A tyrosine, one of an adjacent pair, lies near a run of three serines and a phenylalanine at this site on a DUF4352 domain-containing protein from Candidatus Dojkabacteria. The binder is a 94-residue minibinder. Every structure and binding verdict here comes from computation, not measurement.

Target: MLMTGCSFEKEIEMLTPEWIDSSGSEAEVRLQDLSALIKVNRYATAVDTDDDLQLVLFELEIVNLSNNYFPCSSSFFTIGIGESDFTQAEYLPNNLLIEDLPVKEIYINESCQGVIAFWLPIDSDTSDIALEFNGYYREATKYRIDFN

Starting binder: GPVVTRLELIELLDPLNKRLARLTRRWDAAAASGAADEDDAPHKEVRARVDGEDVELPDGVLPDEPRVESITVNGVTAEGITDPDALLAAFPDL

Predicted structure:
Amino acid sequence: MLMTGCSFEKEIEMLTPEWIDSSGSEAEVRLQDLSALIKVNRYATAVDTDDDLQLVLFELEIVNLSNNYFPCSSSFFTIGIGESDFTQAEYLPNNLLIEDLPVKEIYINESCQGVIAFWLPIDSDTSDIALEFNGYYREATKYRIDFN
Amino acid sequence: GPVVTRLELIELLDPLNKRLARLTRRWDAAAASGAADEDDAPHKEVRARVDGEDVELPDGVLPDEPRVESITVNGVTAEGITDPDALLAAFPDL
């Protein structure tokens, strides 16, 4: 009898965020001649933690207010703590069954919805988070998006 | 270099930006614990040369109809690449 193999199928542990409702949280933003309404529908903190980090999530809805297509990307968003440096969005972890915010054009009179993700230090005070829309546009305007 | 739309440029840069953010976060964590080699610190910017000027993302301002000459991520420069898969392949260490 050969030794039994150590191969076994690893169980996938799915993340289940504890969402906090942010209804009524929204900001109007501009990219040159384009404009959109950005809504934060809900958010979650400490979704996945390890020794040094926590995962923070925002479910966004972006509503095109323009008479032209509005580009959509999570790369438009950063997060900071208090007045500290802002951190870029990352991909959602692969064990989170939720739709990420797509990279696409939002048609006239339409919207798109999805989740963006940030990794922050585990000891971050998540009550002092600042979410910003920065856009890749020549008018480098930053828009603060309230979500509490 | 090729001229693209703003959306096309964002589509090209988005995965690079995401991968650099992860690399930077991992390095920062290692540095905080004293485990990082300072010589391995990532260059913390995605930069594109557009219309003869460098644009540092995401804080940069993109012109109308950008002409993309090169893209630099973590000290590595790719010139004249607008195919998304080829661009990602140009940065294997991300």

Mutated positions belong to the binder, and the residues they contact belong to the target. The starting binder is the first running best.

Q: In the binder's first helix, L7 rests against the target's K104 and E105, and I10 against F76 and Y136. With L7M and I10S, would predicted binding be poorer?

A: Yes, far poorer, and no reliable pose emerges. Serine probably covers the aromatic rings less well than isoleucine, though either mutation could be responsible.

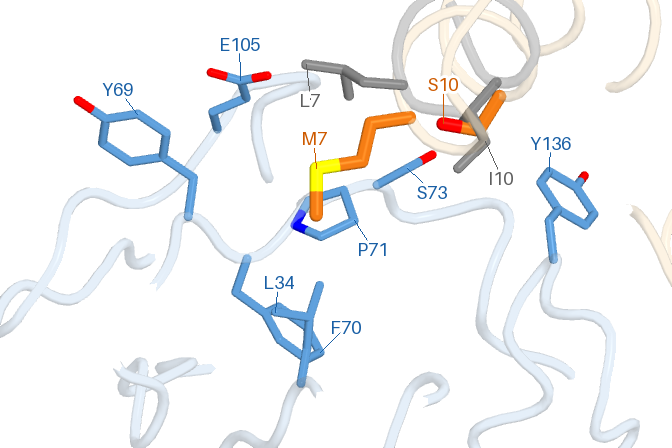
L7M and I10S overlaid on the earlier pose near E105 and Y136, with old side chains gray, new ones orange and target residues blue. Here and below, any dashes link polar atoms that lie close in one sampled model; the text goes by what most predictions agree on, which may be fewer bonds.

Q: D14 hydrogen-bonds to S73 and S75, while K18 bonds to S74 and lies along A89, E90 and Y91. In the binder's loop, D59 has no steady partner and V61 meets A140. Would D14G, K18N, D59E and V61I improve predicted binding?

A: No, they are a large setback, with no dependable pose. Losing the side chains that reach the serines is a plausible cause.

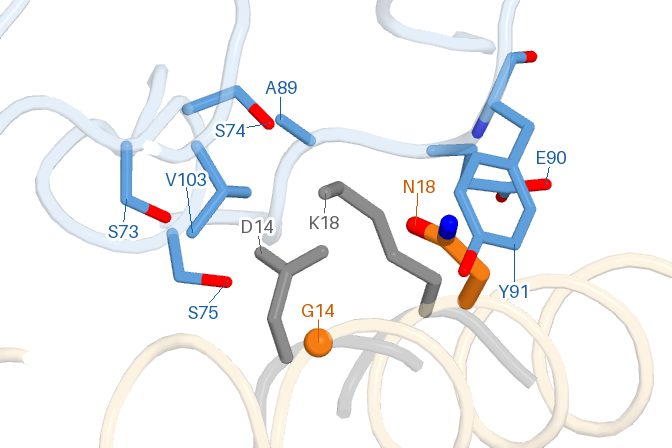
K18N and D14G overlaid on the earlier pose, near S73, S74, S75 and Y91.

Q: The loop residue L62 leans on Y136. Claim: the L62E variant and the running best are predicted to bind about equally. True or false?

A: False; the variant is far worse and cannot be placed with confidence. A charged carboxylate probably makes a poor substitute for leucine against an aromatic ring.

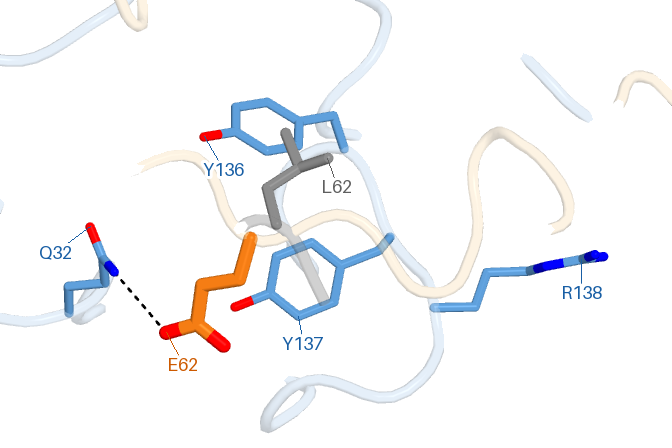
L62E with the target's Q32, Y136 and Y137.

Q: R6, early in the first helix, hydrogen-bonds to Q32. If R6E were the only difference, would computed binding remain the same?

A: No, it would decrease, and the pose becomes uncertain. Glutamate cannot donate arginine's hydrogen bond, and this acidic target may disfavor the extra negative charge.

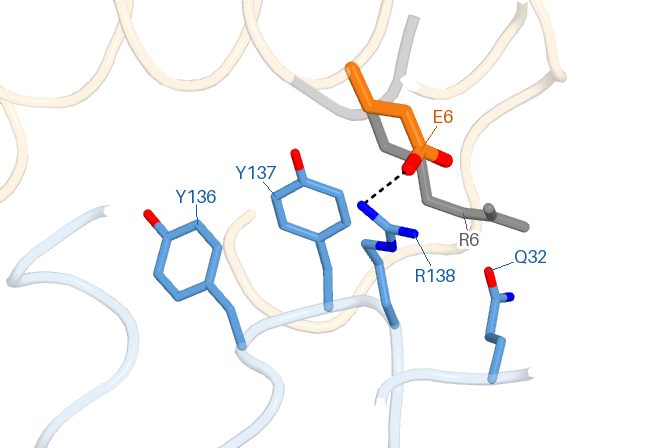
R6E with the target's Q32, Y136 and R138.

Q: Besides bonding to S73 and S75, D14 touches V103. Is D14T a predicted improvement or a regression?

A: A large regression, with no trustworthy pose. Threonine can hydrogen-bond, but it likely lacks the reach and accepting strength that a carboxylate offers the serines.

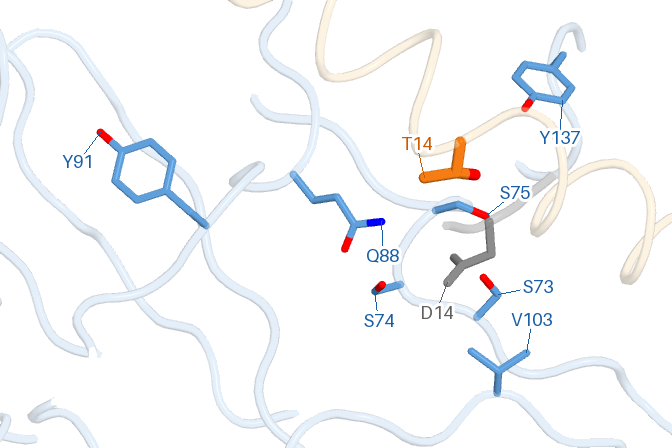
D14T with the target's S73, S75 and V103.

Q: K18 spans S74 and the stretch from A89 to Y91. True or false: with K18Y, the binder is no longer expected to bind as well.

A: True, it binds much less well in the prediction, which settles on no pose. A rigid ring probably cannot mimic lysine's flexible chain and charged tip.

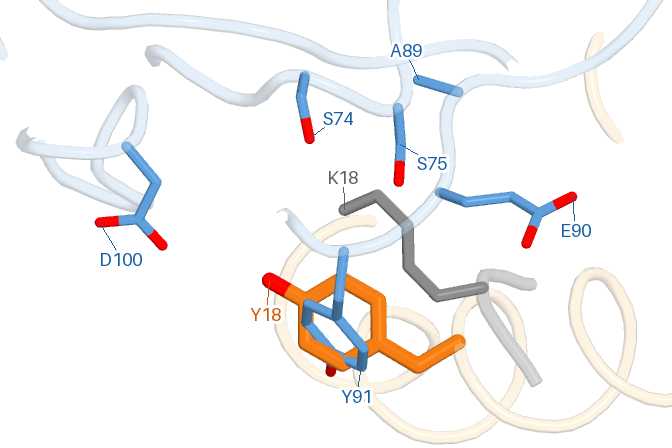
K18Y overlaid on the earlier pose, near S74, E90 and Y91.

Q: E11 only grazes V103, one helical turn from the serine-binding D14. Suppose E11F and D14S were present. Would the modelled binder be a poorer one?

A: Yes, much poorer, and its placement is unreliable. This fits a need for a carboxylate at position 14, although the phenylalanine may contribute.

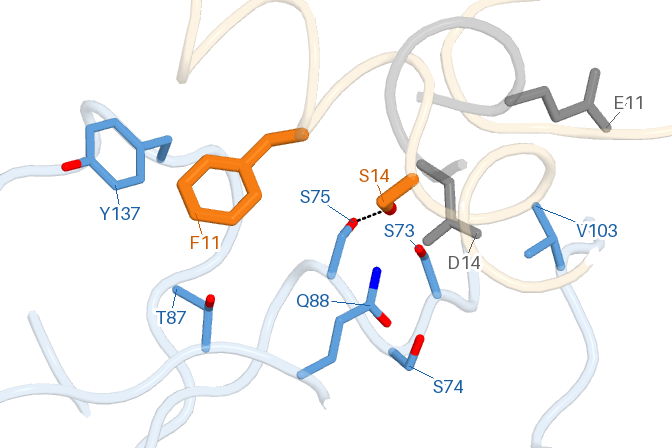
D14S and E11F with the target's S73, S75 and V103.

Q: E56, in the binder's second strand, has no lasting target contact. Would swapping in the E56P variant improve predicted binding?

A: Yes, greatly, and it becomes the running best. P56 settles against Y137, while the binder's P58 leaves Y136. Proline may help by offering the tyrosine a nonpolar ring, stiffening the approach to the loop and removing a negative charge.

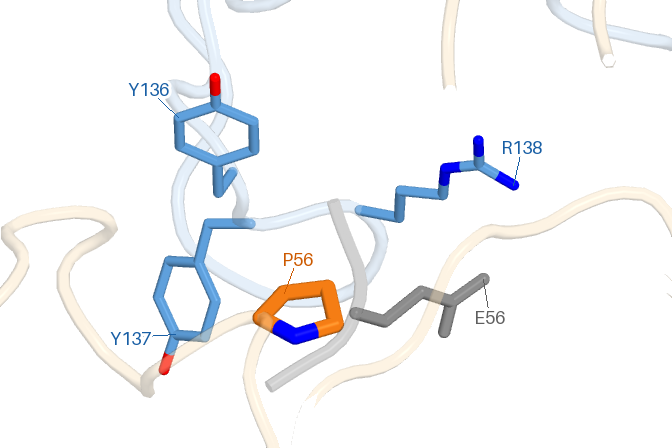
E56P near Y136, Y137 and R138, with the old binder overlaid on the new pose.

Q: In the running best, R6 now forms a salt bridge with E105. Claim: R6H leaves predicted binding about equal. True or false?

A: False; it is worse. The pose shifts, and H6 meets L31, F76 and R138 and bonds to the backbone of G135 and Y136. These gains apparently fail to offset losing the salt bridge and P56's contact with Y137.

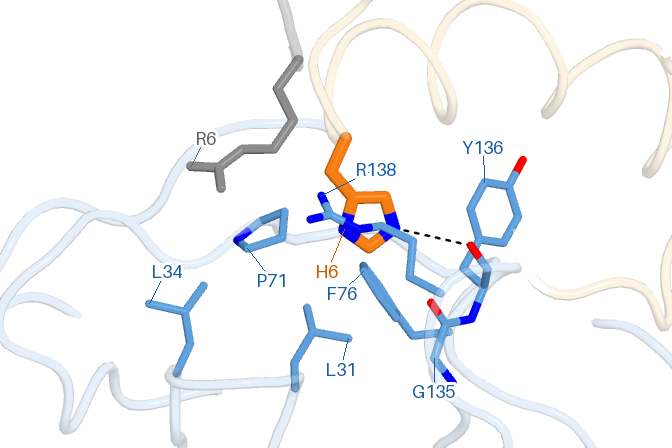
R6H with the target's L31, F76, G135, Y136 and R138.

Q: R6 pairs with E105, I10 touches V103 and Y136, the loop residue E45 pairs with R138, and D59 brushes L31 and Q32. With R6L, I10K, E45D and D59E, would computed binding remain the same?

A: No, it would fall sharply. In a shifted pose, L6 meets Y136 and K10 bonds to the backbone of S75 and G135. Both salt bridges vanish, as do D14's serine bonds, which probably outweighs the gains.

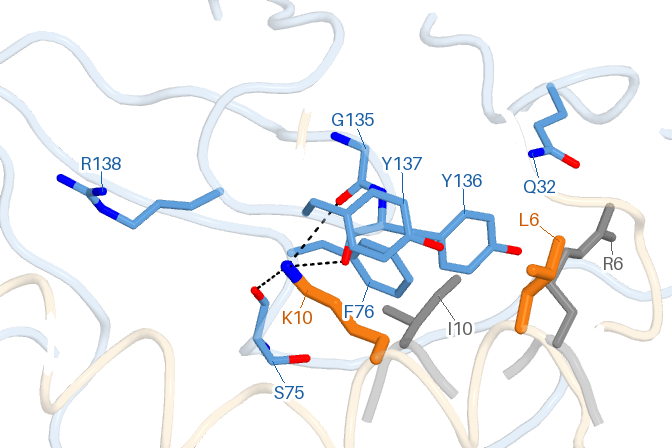
I10K and R6L near S75, F76, G135 and Y136, with the old binder overlaid on the new pose.

Q: N17, in the first helix, sits against S75, and the loop residue L57 now has no steady partner. Is N17Q with L57F a predicted improvement or a regression?

A: A large improvement, and both are carried forward. The pose shifts: Q17 hydrogen-bonds to S75 and Q88, while F57 and the binder's P58 cover S75 and F76. The longer amide and the aromatic ring plausibly both fill this patch better, but their effects cannot be separated.

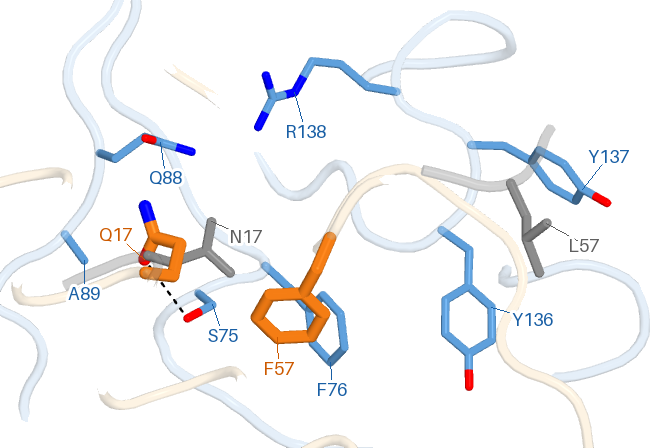
N17Q and L57F with the target's S75, F76 and Q88.

Q: R6 pairs with E105, K18 now bonds to S74 and S75, E11 skims V103, and R22 skims E90. True or false: with R6Q, E11I, K18R and R22D, predicted binding falls below the running best.

A: True, far below, with no credible pose. Arginine may be too bulky at position 18, and D22 may repel E90, but no single cause is isolated.

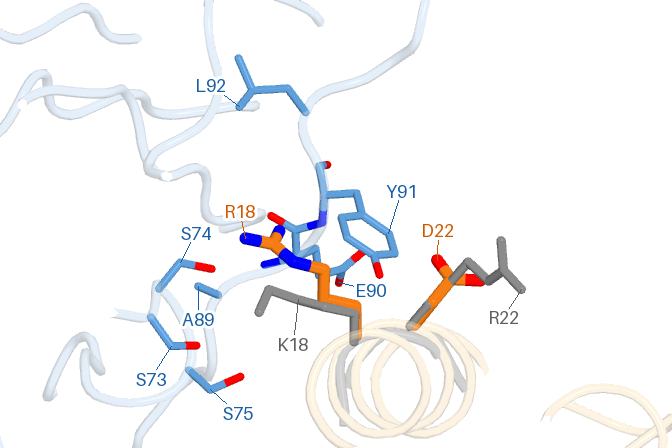
K18R and R22D overlaid on the earlier pose, near S74, S75 and E90.

Q: A21 lightly touches Q88, A89 and E90. D59 has a backbone bond to Y137 and a salt bridge to R138, V61 meets Q32, and L62 grazes Y136. Would A21L, D59E, V61A and L62F give a poorer predicted binder?

A: Yes, a far poorer one. L21 gains contact with Q88, and E59 keeps the backbone bond but loses R138. A61 and F62 only brush Y136. A looser fit of the loop may be responsible.

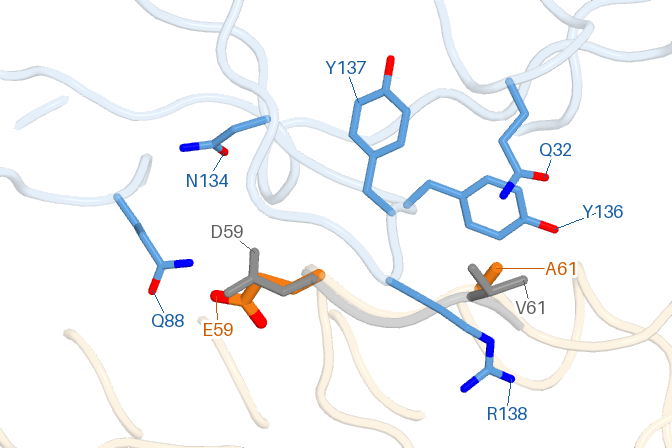
D59E and V61A with the target's Q32, Y136, Y137 and R138.

Q: K18 holds S74 and S75 while lying along A89, E90 and Y91. Would the K18L variant improve on the running best in the prediction?

A: No, it is a large setback. L18 touches Q88 and E90 but cannot bond to the serines, and the binder's Q17 loses its bond to Q88. Nonpolar contact alone seems insufficient here.

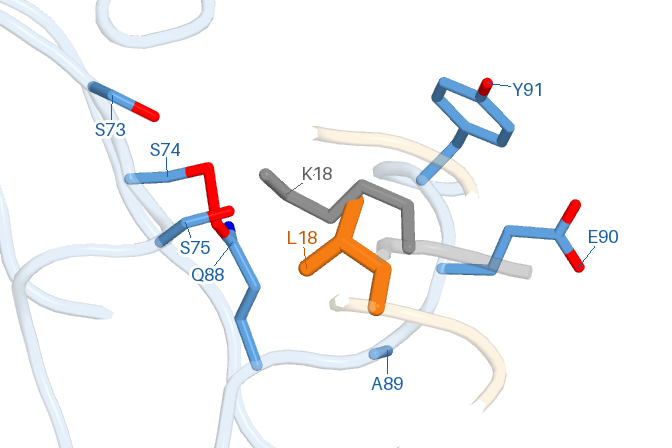
K18L with the target's S74, S75, Q88 and E90.

Q: E11 grazes V103, D14 bonds to S73 and S75, D59 holds Y137 and R138, and V61 meets Q32. Claim: E11Q, D14E, D59S and V61P leave predicted binding about equal. True or false?

A: False; it is better, and all four are kept. E14 retains the S73 bond, P61 rests on Y136, and Q11 and S59 make only light contact. The binder's Q17 and K18 gain bonds to the A89 backbone. That may compensate for the lost salt bridges to E105 and R138, though no one mutation can be credited.

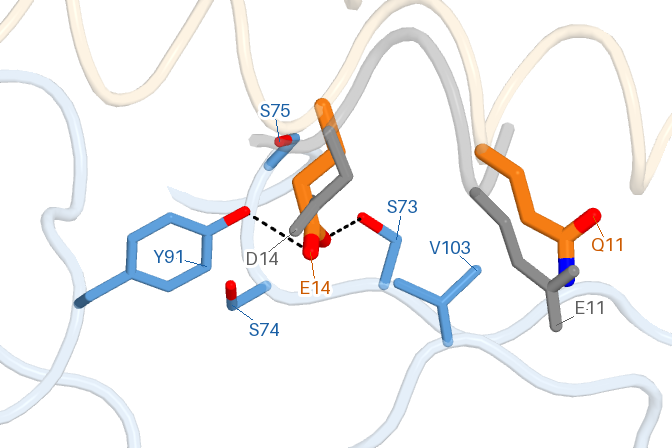
D14E and E11Q with the target's S73, S75 and V103.

Q: R6 now just brushes L34 and P71. In the loop, S59 and G60 skim the area around Y136, and P63 skims Q32. With R6M, S59A, G60H and P63W, would computed binding remain the same?

A: No, it would decrease. M6 and W63 find no steady partner, and A59 and H60 stay marginal. The binder's Q17 and K18 lose their bonds to A89, and Q17 its bond to S75, which may explain the drop.

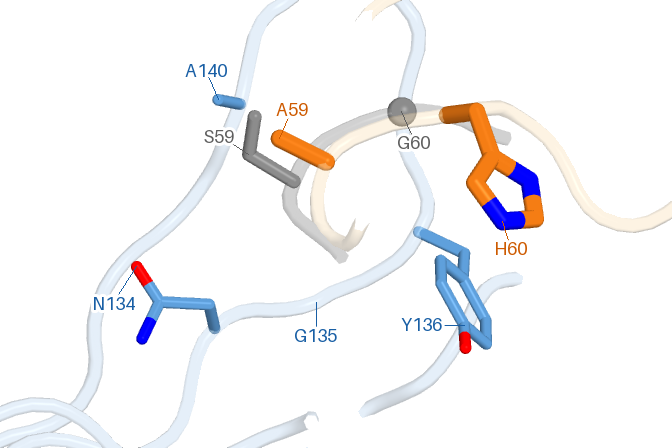
S59A and G60H with the target's N134, G135, Y136 and A140.

Q: E14 bonds to S73, P15 grazes Y91, F57 covers S75, and S59 lies loosely near Y136. Are E14D, P15R, F57L and S59D together a predicted improvement or a regression?

A: A large regression. D14 bonds to S73 and S75, D59 meets Q32, and R15 and L57 hardly engage. As the pose shifts, the binder's I10 leaves F76 and Q17 loses its S75 bond. Uncovering that patch probably costs more than the restored bond returns.

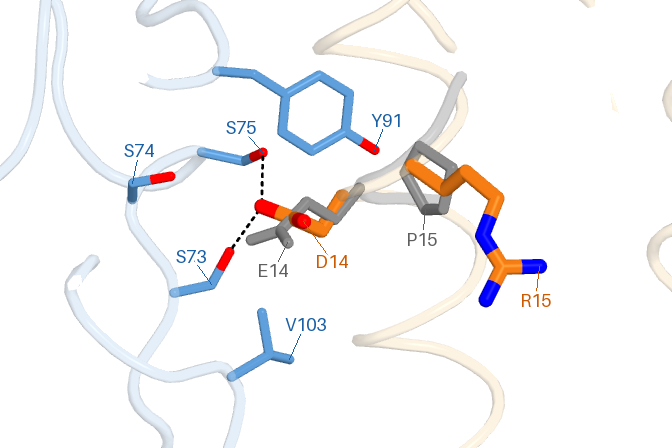
E14D and P15R with the target's S73, S75 and Y91.

The overall best design carries E11Q, D14E, N17Q, E56P, L57F, D59S and V61P. It is predicted to bind far better than the start, with a confidently modelled interface.

Final binder: GPVVTRLELIQLLEPLQKRLARLTRRWDAAAASGAADEDDAPHKEVRARVDGEDVPFPSGPLPDEPRVESITVNGVTAEGITDPDALLAAFPDL

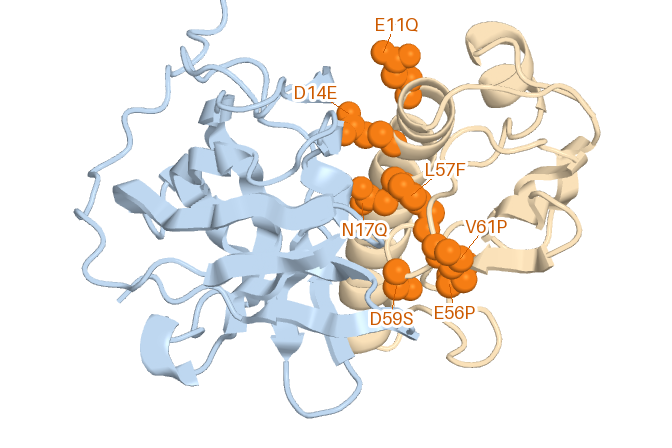
The final complex, with the target pale blue, the binder pale orange and side chains that differ from the start as orange spheres.

The predictions favor a helix that answers the target's serines with polar side chains: a carboxylate at binder position 14 for S73, glutamine at 17 for S75, and lysine at 18 for S74, the last two also bonding to the A89 backbone. At one end, the binder's L7 and I10 supply nonpolar contact with V103 and F76. At the other, its R25, never varied, pairs with E90 and lies against L53 and W119.

They also favor proline at binder position 56, followed by a largely nonpolar loop whose F57, P58, P61 and L62 cover the target's S75, F76, Y136 and L31. They disfavor small neutral residues at 14, glutamate at 62, and every replacement tried at 6, 10 and 18, though several of those came only alongside other mutations.